User: How does a small protein hold on to helices that mix greasy side chains with many positive charges? The target is a sensor of an ECF-type sigma factor from unclassified Flavobacteriaceae, and the binder is a 91-residue minibinder.

Target: MINLKNRLFLLLLIMSFGMQAQIKIKRQGKEKIQALKIAYLTDKLDFTEKEAERFWPIYNKFDKKLMELRTAERYKIKKALKDAGGIEAISEDNAKMIIREMIALEKEIYHIKKAFFDSLKKVIASKKIIQLQIAEREFNRSMLRRLRKYK

Starting binder: MDPEERFELILLFKDYAEDLGFDFDPEDIRNLTPETILDIAEEIQDRAIEMGKSLDEVIDIVGTVMIILIMLLGMSPEEFLNYFFGDDDDD

The two are predicted to dock like this:
């Protein structure tokens, strides 16, 4: 038996939710991953209270900046390929230009990473900085394993 | 869809489902259709009502879940509505 009134109500909800709901949902998805990562790192790195108070502001600022740079890179590459008509249509000169821009971005990422590690050295031991890198890789691998269930 | 965006949406849906005691198979997500989205939304609605959520809360939960599932299907909200109200007669 079809409940047409309830189905119509549900479809009308979609009309009212619109573009702003999609934007909010995408933001919430990114925030969820970030919260899971913070919980994972907190469990793995076993910071003292003093270490945690100094570490997290530094880490969150770096992580946000790195995400911004990677997002900008993906957008620039996607746009350059679209403007050329796809990878097969790109000229050698335009491809060289894209490679130069990619190298310039990696230089910027290097500087941000250097500043991050320089700041972290003031608040945690270098051994914990290495443990952070290992834990981030393990977190990413764990997330990919979870995703496999839904492929 | 970008695999990372897909994963983010699945995690959000799991949060809503877990909060409402709704179990689902990963296969249900892989095999979404516009019709199964309505079926899931009706169950989410019923569970939210059973938990005593206010009308405003039920509307927010169900609407949000439906948009998440529509995005996972790869449709815009307009395309989803056209599936049901479009004229399909498709030729």
């Amino acid at each position: 038996m079809i409940n047409l009134k309830n189905r119509l109500f549900l479809l009308l909800l979609i009309m009212s939710f619109g573009m702003q709901a999609q934007i909010k949902i995408k933001r919430q998805g990114k925030e969820k991953i970030q919260a899971l990562k913070i919980a994972y790192l907190t469990d793995k790195l076993d910071f003292t209270e003093k270490e945690a108070e100094r570490f997290w502001p530094i880490y969150n600022k770096f992580d946000k900046k790195l995400m911004e740079l990677r997002t900008a890179e993906r957008y620039k590459i996607k746009k350059a390929l679209k403007d050329a008509g796809g990878i097969e249509a790109i000229s050698e000169d335009n491809a060289k230009m894209i490679i130069r821009e990619m190298i310039a971005l990696e230089k910027e990422i290097y500087h941000i990473k250097k500043a991050f590690f320089d700041s972290l050295k003031k608040v945690i031991a270098s051994k914990k900085i290495i443990q952070l890198q290992i834990a981030e890789r393990e977190f990413n691998r764990s997330m990919l394993r979870r995703l496999r269930k839904y492929k | 869809m970008d695999p990372e965006e897909r994963f983010e949406l699945i995690l959000l849906f799991k949060d809503y489902a877990e909060d409402l005691g709704f179990d689902f198979d990963p296969e249900d997500i892989r095999n979404l259709t516009p019709e199964t989205i309505l079926d899931i939304a009706e169950e989410i609605q019923d569970r939210a009502i059973e938990m005593g959520k206010s009308l405003d809360e039920v509307i927010d939960i169900v609407g949000t879940v439906m948009i998440i599932l529509i995005m996972l299907l790869g449709m815009s909200p307009e395309e989803f509505l056209n599936y049901f109200f479009g004229d399909d007669d498709d030729d």

Model: It has to cover nonpolar surface while accommodating the lysines and arginines alongside. All structures and effects here come from computation, not experiment. Each variant is compared with the parent sequence, the best design up to that point.

User: Binder Leu38 packs against target Arg7 and Leu10, and binder Leu81 against target Leu11, Ile14 and Met15. Does L38E with L81V gain or lose affinity?

Model: It is predicted to lose a great deal. Glu38 pairs with target Arg7 but leaves Leu10, and Val81 loses Ile14. Binder Asp39 and Glu42 lose their own Arg7 salt bridges, so a third acid may only compete with them.

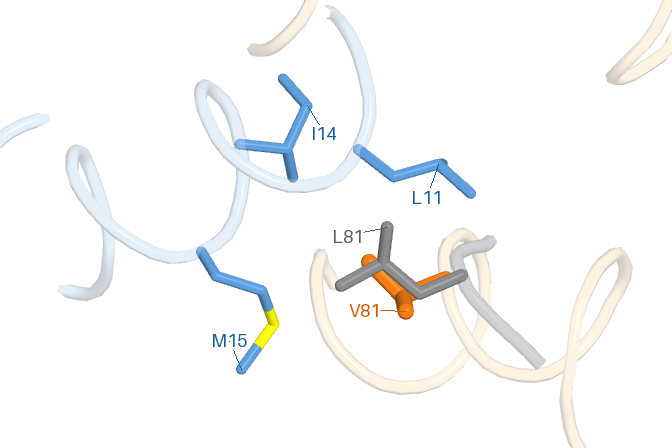
L81V near target Leu11, Ile14 and Met15, with the old side chain gray, the new one orange and target residues blue. Dashes in these pictures mark polar contacts in a single prediction; a bond that most other predictions lack is treated as absent in the text.

User: Binder Glu8 touches target Gly29 and Ile33 and forms a salt bridge with Lys30. Could E8Q, together with L38M, cost some grip?

Model: No, the modelled grip stays about as before. Gln8 keeps the packing without the bridge, while Met38 retains leucine's contacts and adds target Leu11. Preserved packing may be enough here.

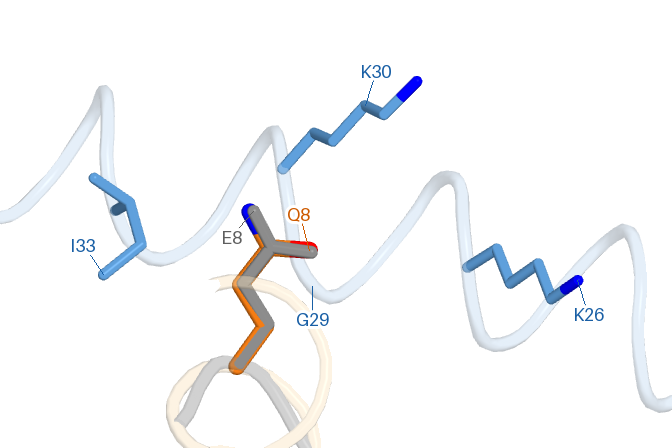
E8Q near target Gly29, Lys30 and Ile33.

User: Binder Phe7 lies against target Ile33, Met143, Arg146 and Leu147, and binder Leu12 against Ile25, Gln28 and Gly29. Is the effect of F7E with L12F positive, negative or null?

Model: Strongly negative, by prediction. Phe12 adds target Lys32, but Glu7 keeps only Leu147 while pairing with Lys151. A salt bridge probably cannot replace that much nonpolar packing.

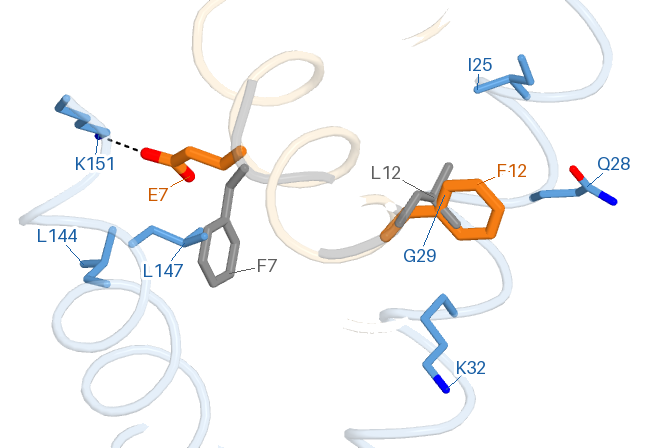
L12F and F7E near target Ile25, Lys32, Leu147 and Lys151.

User: Binder Arg6 hydrogen-bonds to the backbone of target Tyr150. How does R6T, with L81A at the leucine discussed earlier, affect recognition?

Model: Predicted recognition looks essentially the same. Thr6 loses the bond and Ala81 touches only target Met15. Neither original side chain seems essential, which points to L38E for the earlier loss.

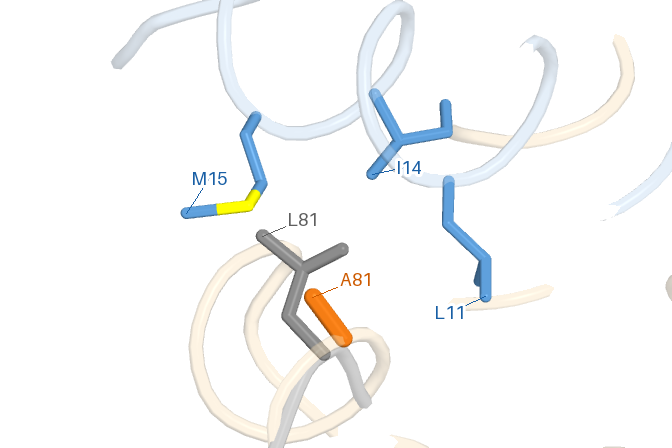
L81A near target Leu11, Ile14 and Met15.

User: Binder Phe24, in a loop, grazes target Tyr150, and binder Ile59 rests on Leu13. Does F24W with I59K gain or lose affinity?

Model: It gains predicted affinity and becomes the parent sequence. Trp24 packs on target Tyr150, and Lys59 spans Phe9 and Leu13. The larger ring and longer chain may each cover more surface, though their contributions cannot be separated.

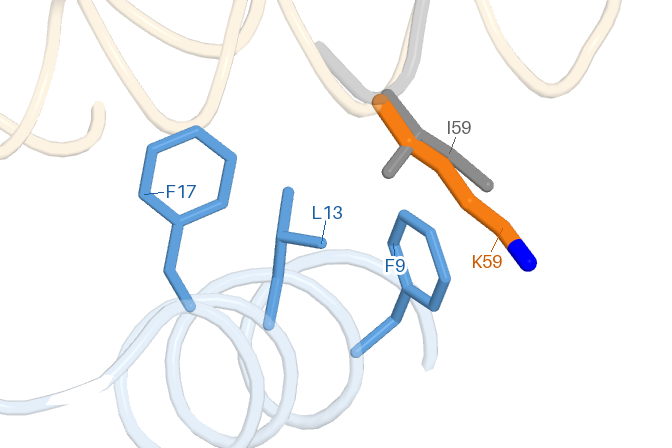
I59K near target Phe9, Leu13 and Phe17.

User: Binder Glu42 packs and pairs with target Arg7, while binder Asp60 hardly reaches Phe17. Could E42Q with D60T loosen the grip?

Model: No, the computed grip is much the same. Gln42 trades Arg7 for a hydrogen bond to target Asn6, which may compensate, and Thr60 stays marginal.

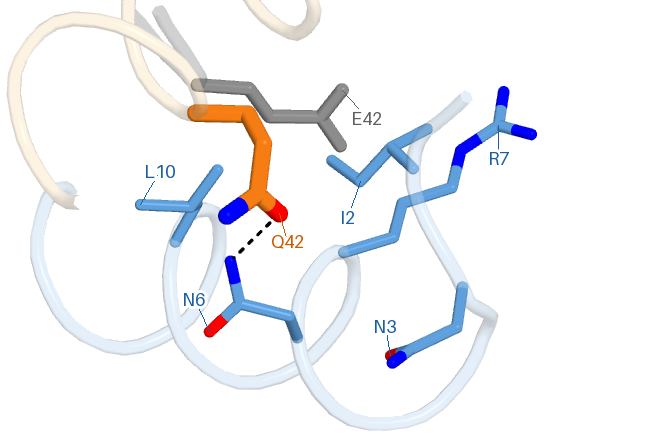
E42Q near target Asn6 and Arg7.

User: Binder Met66 covers target Leu10 and Ile14, and binder Ile68 meets Ile25. Is M66V with I68T positive, negative or null?

Model: Negative, in the prediction. Val66 loses target Leu10, and Thr68 scarcely reaches Ile25. Shorter side chains probably leave this greasy surface poorly covered.

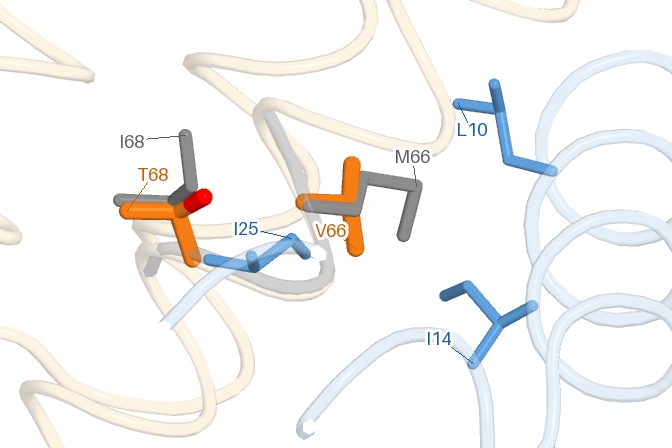
M66V and I68T near target Leu10, Ile14 and Ile25.

User: Binder Glu4 brushes target Leu147, and binder Phe85 packs on Leu8, Leu11 and Met15. What do E4Q and F85R do to recognition?

Model: Modelled recognition hardly changes. Gln4 remains peripheral and Arg85 makes no lasting contact. The ring at the end of the binder's fifth helix appears dispensable.

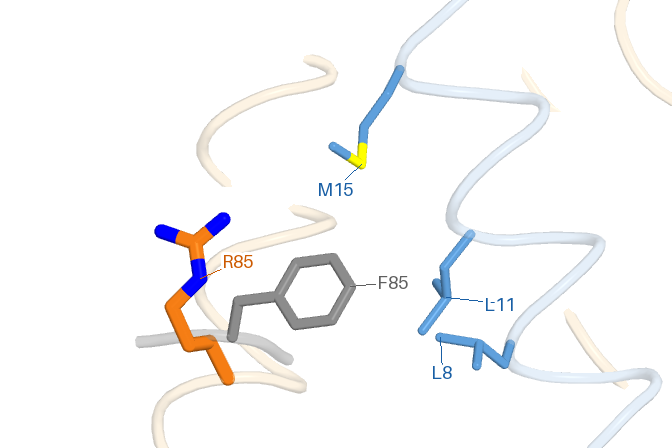
F85R near target Leu8, Leu11 and Met15.

User: Binder Phe7 now also touches target Tyr150, and binder Gln45 hydrogen-bonds to Asn6. Does F7Y with Q45Y gain or lose affinity?

Model: Predicted affinity falls sharply. Tyr7 keeps the same neighbours, but Tyr45 makes no stable contact, the binder shifts, and its Glu8 loses the bridge to target Lys30. A poorly accommodated hydroxyl at position 7 or extra bulk at 45 could be responsible.

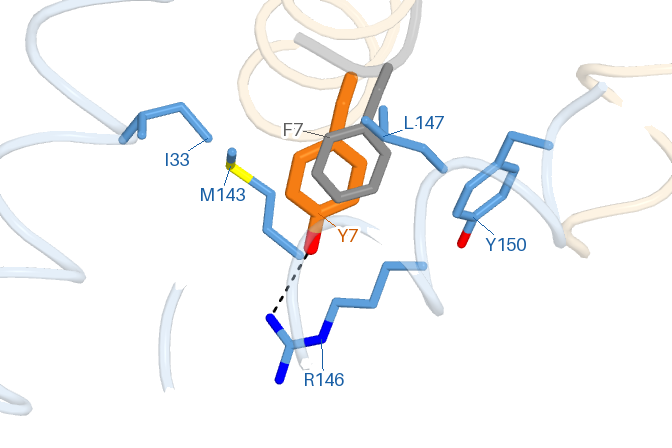
F7Y near target Ile33, Met143, Arg146, Leu147 and Tyr150.

User: Binder Leu9 only skims target Ile25, and binder Lys59 lies on Phe9 and Leu13. Could L9Y with K59I cost some grip?

Model: Yes, the predicted grip loosens. Tyr9 packs on target Ile25 and Lys26, but salt bridges to Lys26 and Lys30 disappear, and Ile59 makes only glancing contacts. Either crowding at 9 or shorter reach at 59 might explain it.

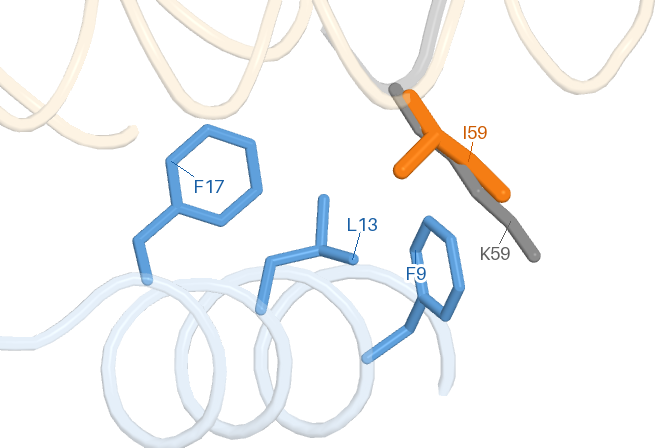
K59I near target Phe9, Leu13 and Phe17.

User: Binder Phe7 sits among target Ile33, Met143, Arg146, Leu147 and Tyr150, and binder Lys14 is close to Arg146. Is F7L with K14E positive, negative or null?

Model: Positive, by prediction, and this becomes the parent sequence. Leu7 keeps target Ile33, Met143 and Leu147. Glu14 forms a salt bridge with Arg146 and both packs on and hydrogen-bonds to Tyr150. Turning repulsion into attraction plausibly helps, although the leucine may contribute too.

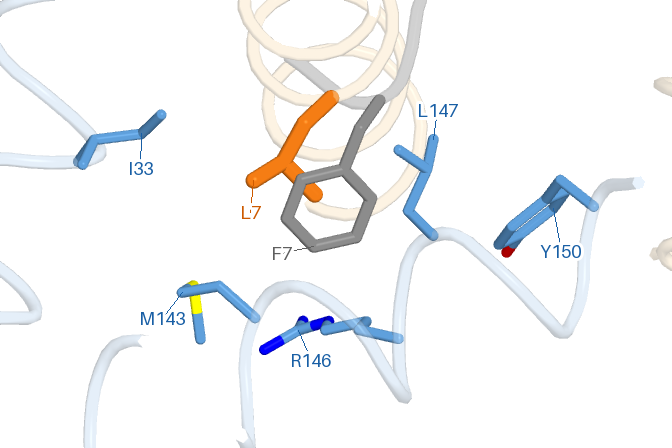
F7L near target Ile33, Met143, Arg146, Leu147 and Tyr150.

User: Binder Glu14 holds target Arg146 and Tyr150, and binder Phe80 touches Leu11. How do E14V and F80M affect recognition?

Model: Predicted recognition suffers. Met80 moves to target Ile14, Val14 loses the bridge and hydrogen bond, and binder Trp24 loses its own hydrogen bond to Tyr150. Dismantling this polar network is a likely cause.

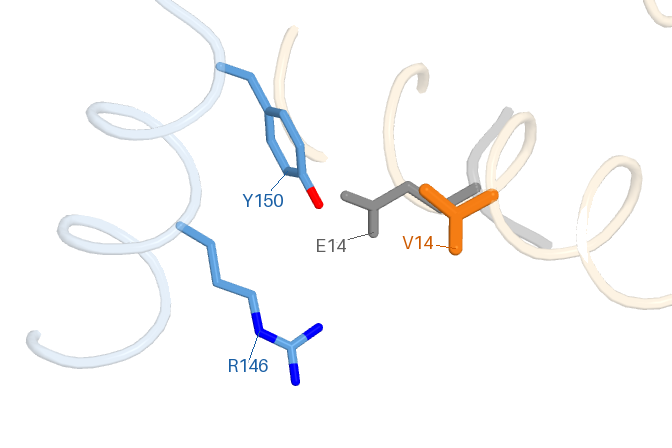
E14V near target Arg146 and Tyr150.

User: Binder Gly63 barely meets target Leu13, Ile14 and Phe17, and binder Phe85 still covers Leu8, Leu11 and Met15. Does G63N with F85I gain or lose affinity?

Model: Neither; computed affinity is about level. Asn63 takes over target Leu13 from binder Val62, apparently an even trade. Ile85 has no persistent contact, again suggesting the ring is optional.

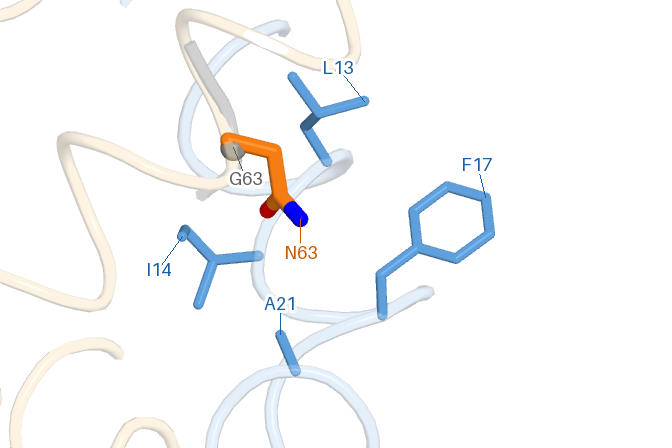
G63N near target Leu13, Ile14 and Phe17.

User: Binder Leu11 packs against target Ile33, Leu36 and Arg146, and binder Ile29 against Tyr150. Could L11S with I29F cost some grip?

Model: Yes, the modelled grip weakens. Ser11 touches target Lys32 and hydrogen-bonds to Arg146 but abandons Ile33 and Leu36. Phe29 stays on Tyr150, while binder Trp24 loses its bond there. Lost nonpolar packing is a likely factor, though the new ring may also interfere.

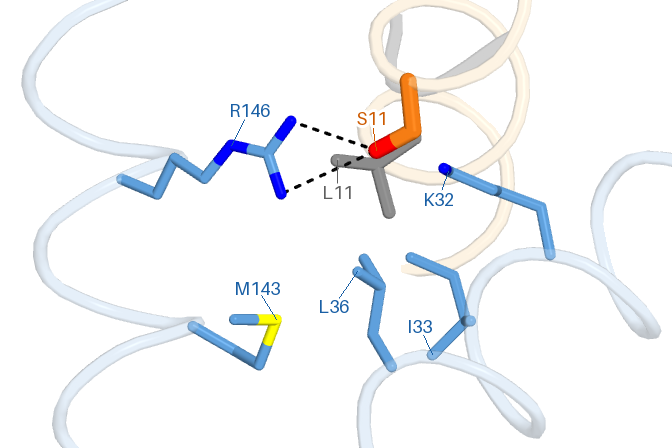
L11S near target Lys32, Ile33, Leu36 and Arg146.

User: Binder Glu8 still pairs with target Lys30, and binder Pro77 touches Gln22. Is E8Q with P77F positive, negative or null?

Model: Essentially null, as computed. Gln8 again keeps its packing without the bridge, and Phe77 finds only Gln22. That charge pair seems to add little, perhaps because water competes for it.

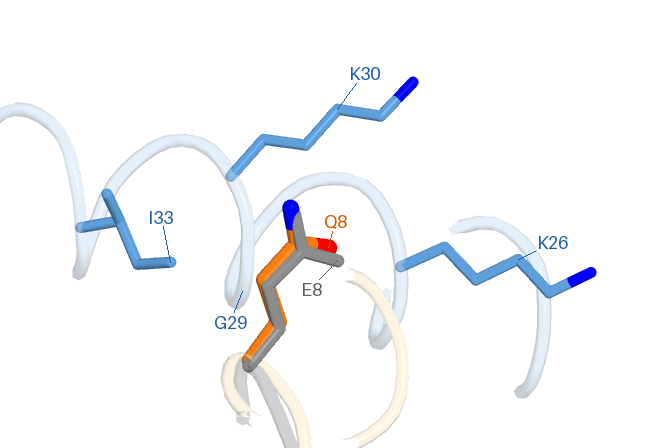
E8Q near target Gly29, Lys30 and Ile33.

User: Binder Glu35 grazes target Arg7, and binder Lys59 spans Phe9 and Leu13. What do E35A and K59Q do to recognition?

Model: It is predicted to stay much the same. Ala35 remains marginal and Gln59 keeps both contacts, suggesting that reach matters more than charge at 59.

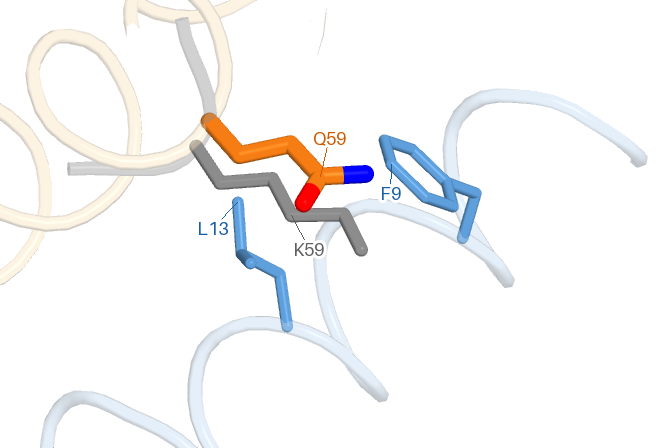
K59Q near target Phe9 and Leu13.

User: Take binder Glu14, on target Arg146 and Tyr150, and binder Lys59, on Phe9 and Leu13. Does E14V with K59M gain or lose affinity?

Model: It loses predicted affinity. Met59 preserves both contacts, whereas Val14 again gives up the polar network. Two losses sharing E14V strengthen the case for glutamate.

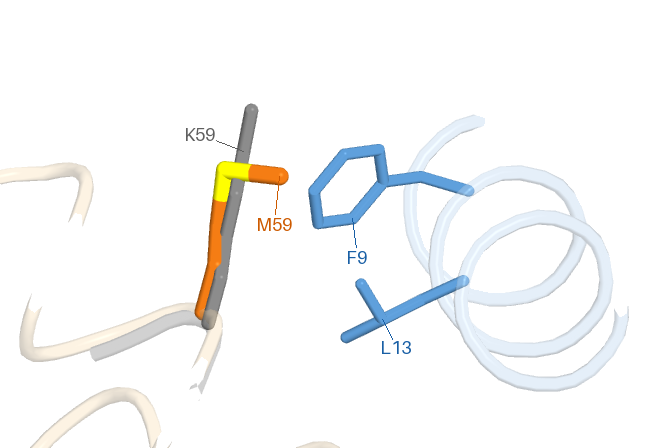
K59M near target Phe9 and Leu13.

User: Binder Leu11 covers target Ile33, Leu36 and Arg146, which also pairs with binder Glu14. Could L11D with E14K cost some grip?

Model: Yes, the predicted grip slackens. Asp11 takes over the Arg146 bridge and touches Lys32 but leaves Ile33 and Leu36, and Lys14 hardly reaches Tyr150. Relocating the acid apparently cannot repay the lost packing and hydrogen bonds.

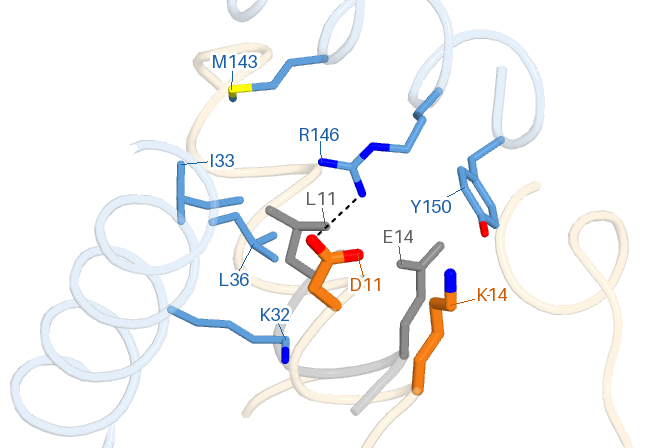
L11D and E14K near target Ile33, Leu36, Arg146 and Tyr150.

User: Which design is best overall, and what does this target want?

Model: The best carries F7L, K14E, F24W and I59K. It is predicted to bind far better than the start, with a confidently modelled interface.

Final binder: MDPEERLELILLFEDYAEDLGFDWDPEDIRNLTPETILDIAEEIQDRAIEMGKSLDEVKDIVGTVMIILIMLLGMSPEEFLNYFFGDDDDD

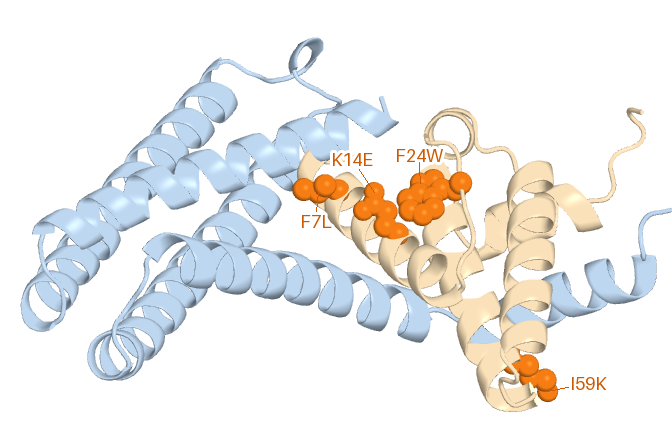
The final complex, with the target pale blue, the binder pale orange and side chains that differ from the start as orange spheres.

Because changes came in pairs, individual roles are inferred. The predictions favor leucines at binder positions 7 and 11 against the target's Ile33, Leu36, Met143 and Leu147 patch, with Glu14 and Trp24 engaging Arg146 and Tyr150. Along the target's first helices, they favor leucine or methionine at 38, a long side chain such as lysine or glutamine at 59, and full-sized nonpolar residues at 66 and 68. Binder positions 6, 8, 42, 81 and 85 appear tolerant.

They disfavor acids at 7, 11 or 38, even when a salt bridge forms, as well as serine at 11, valine or lysine at 14, and tyrosines at 7 and 45 together. Charge pairs seem to pay here when they add to nonpolar packing without displacing it.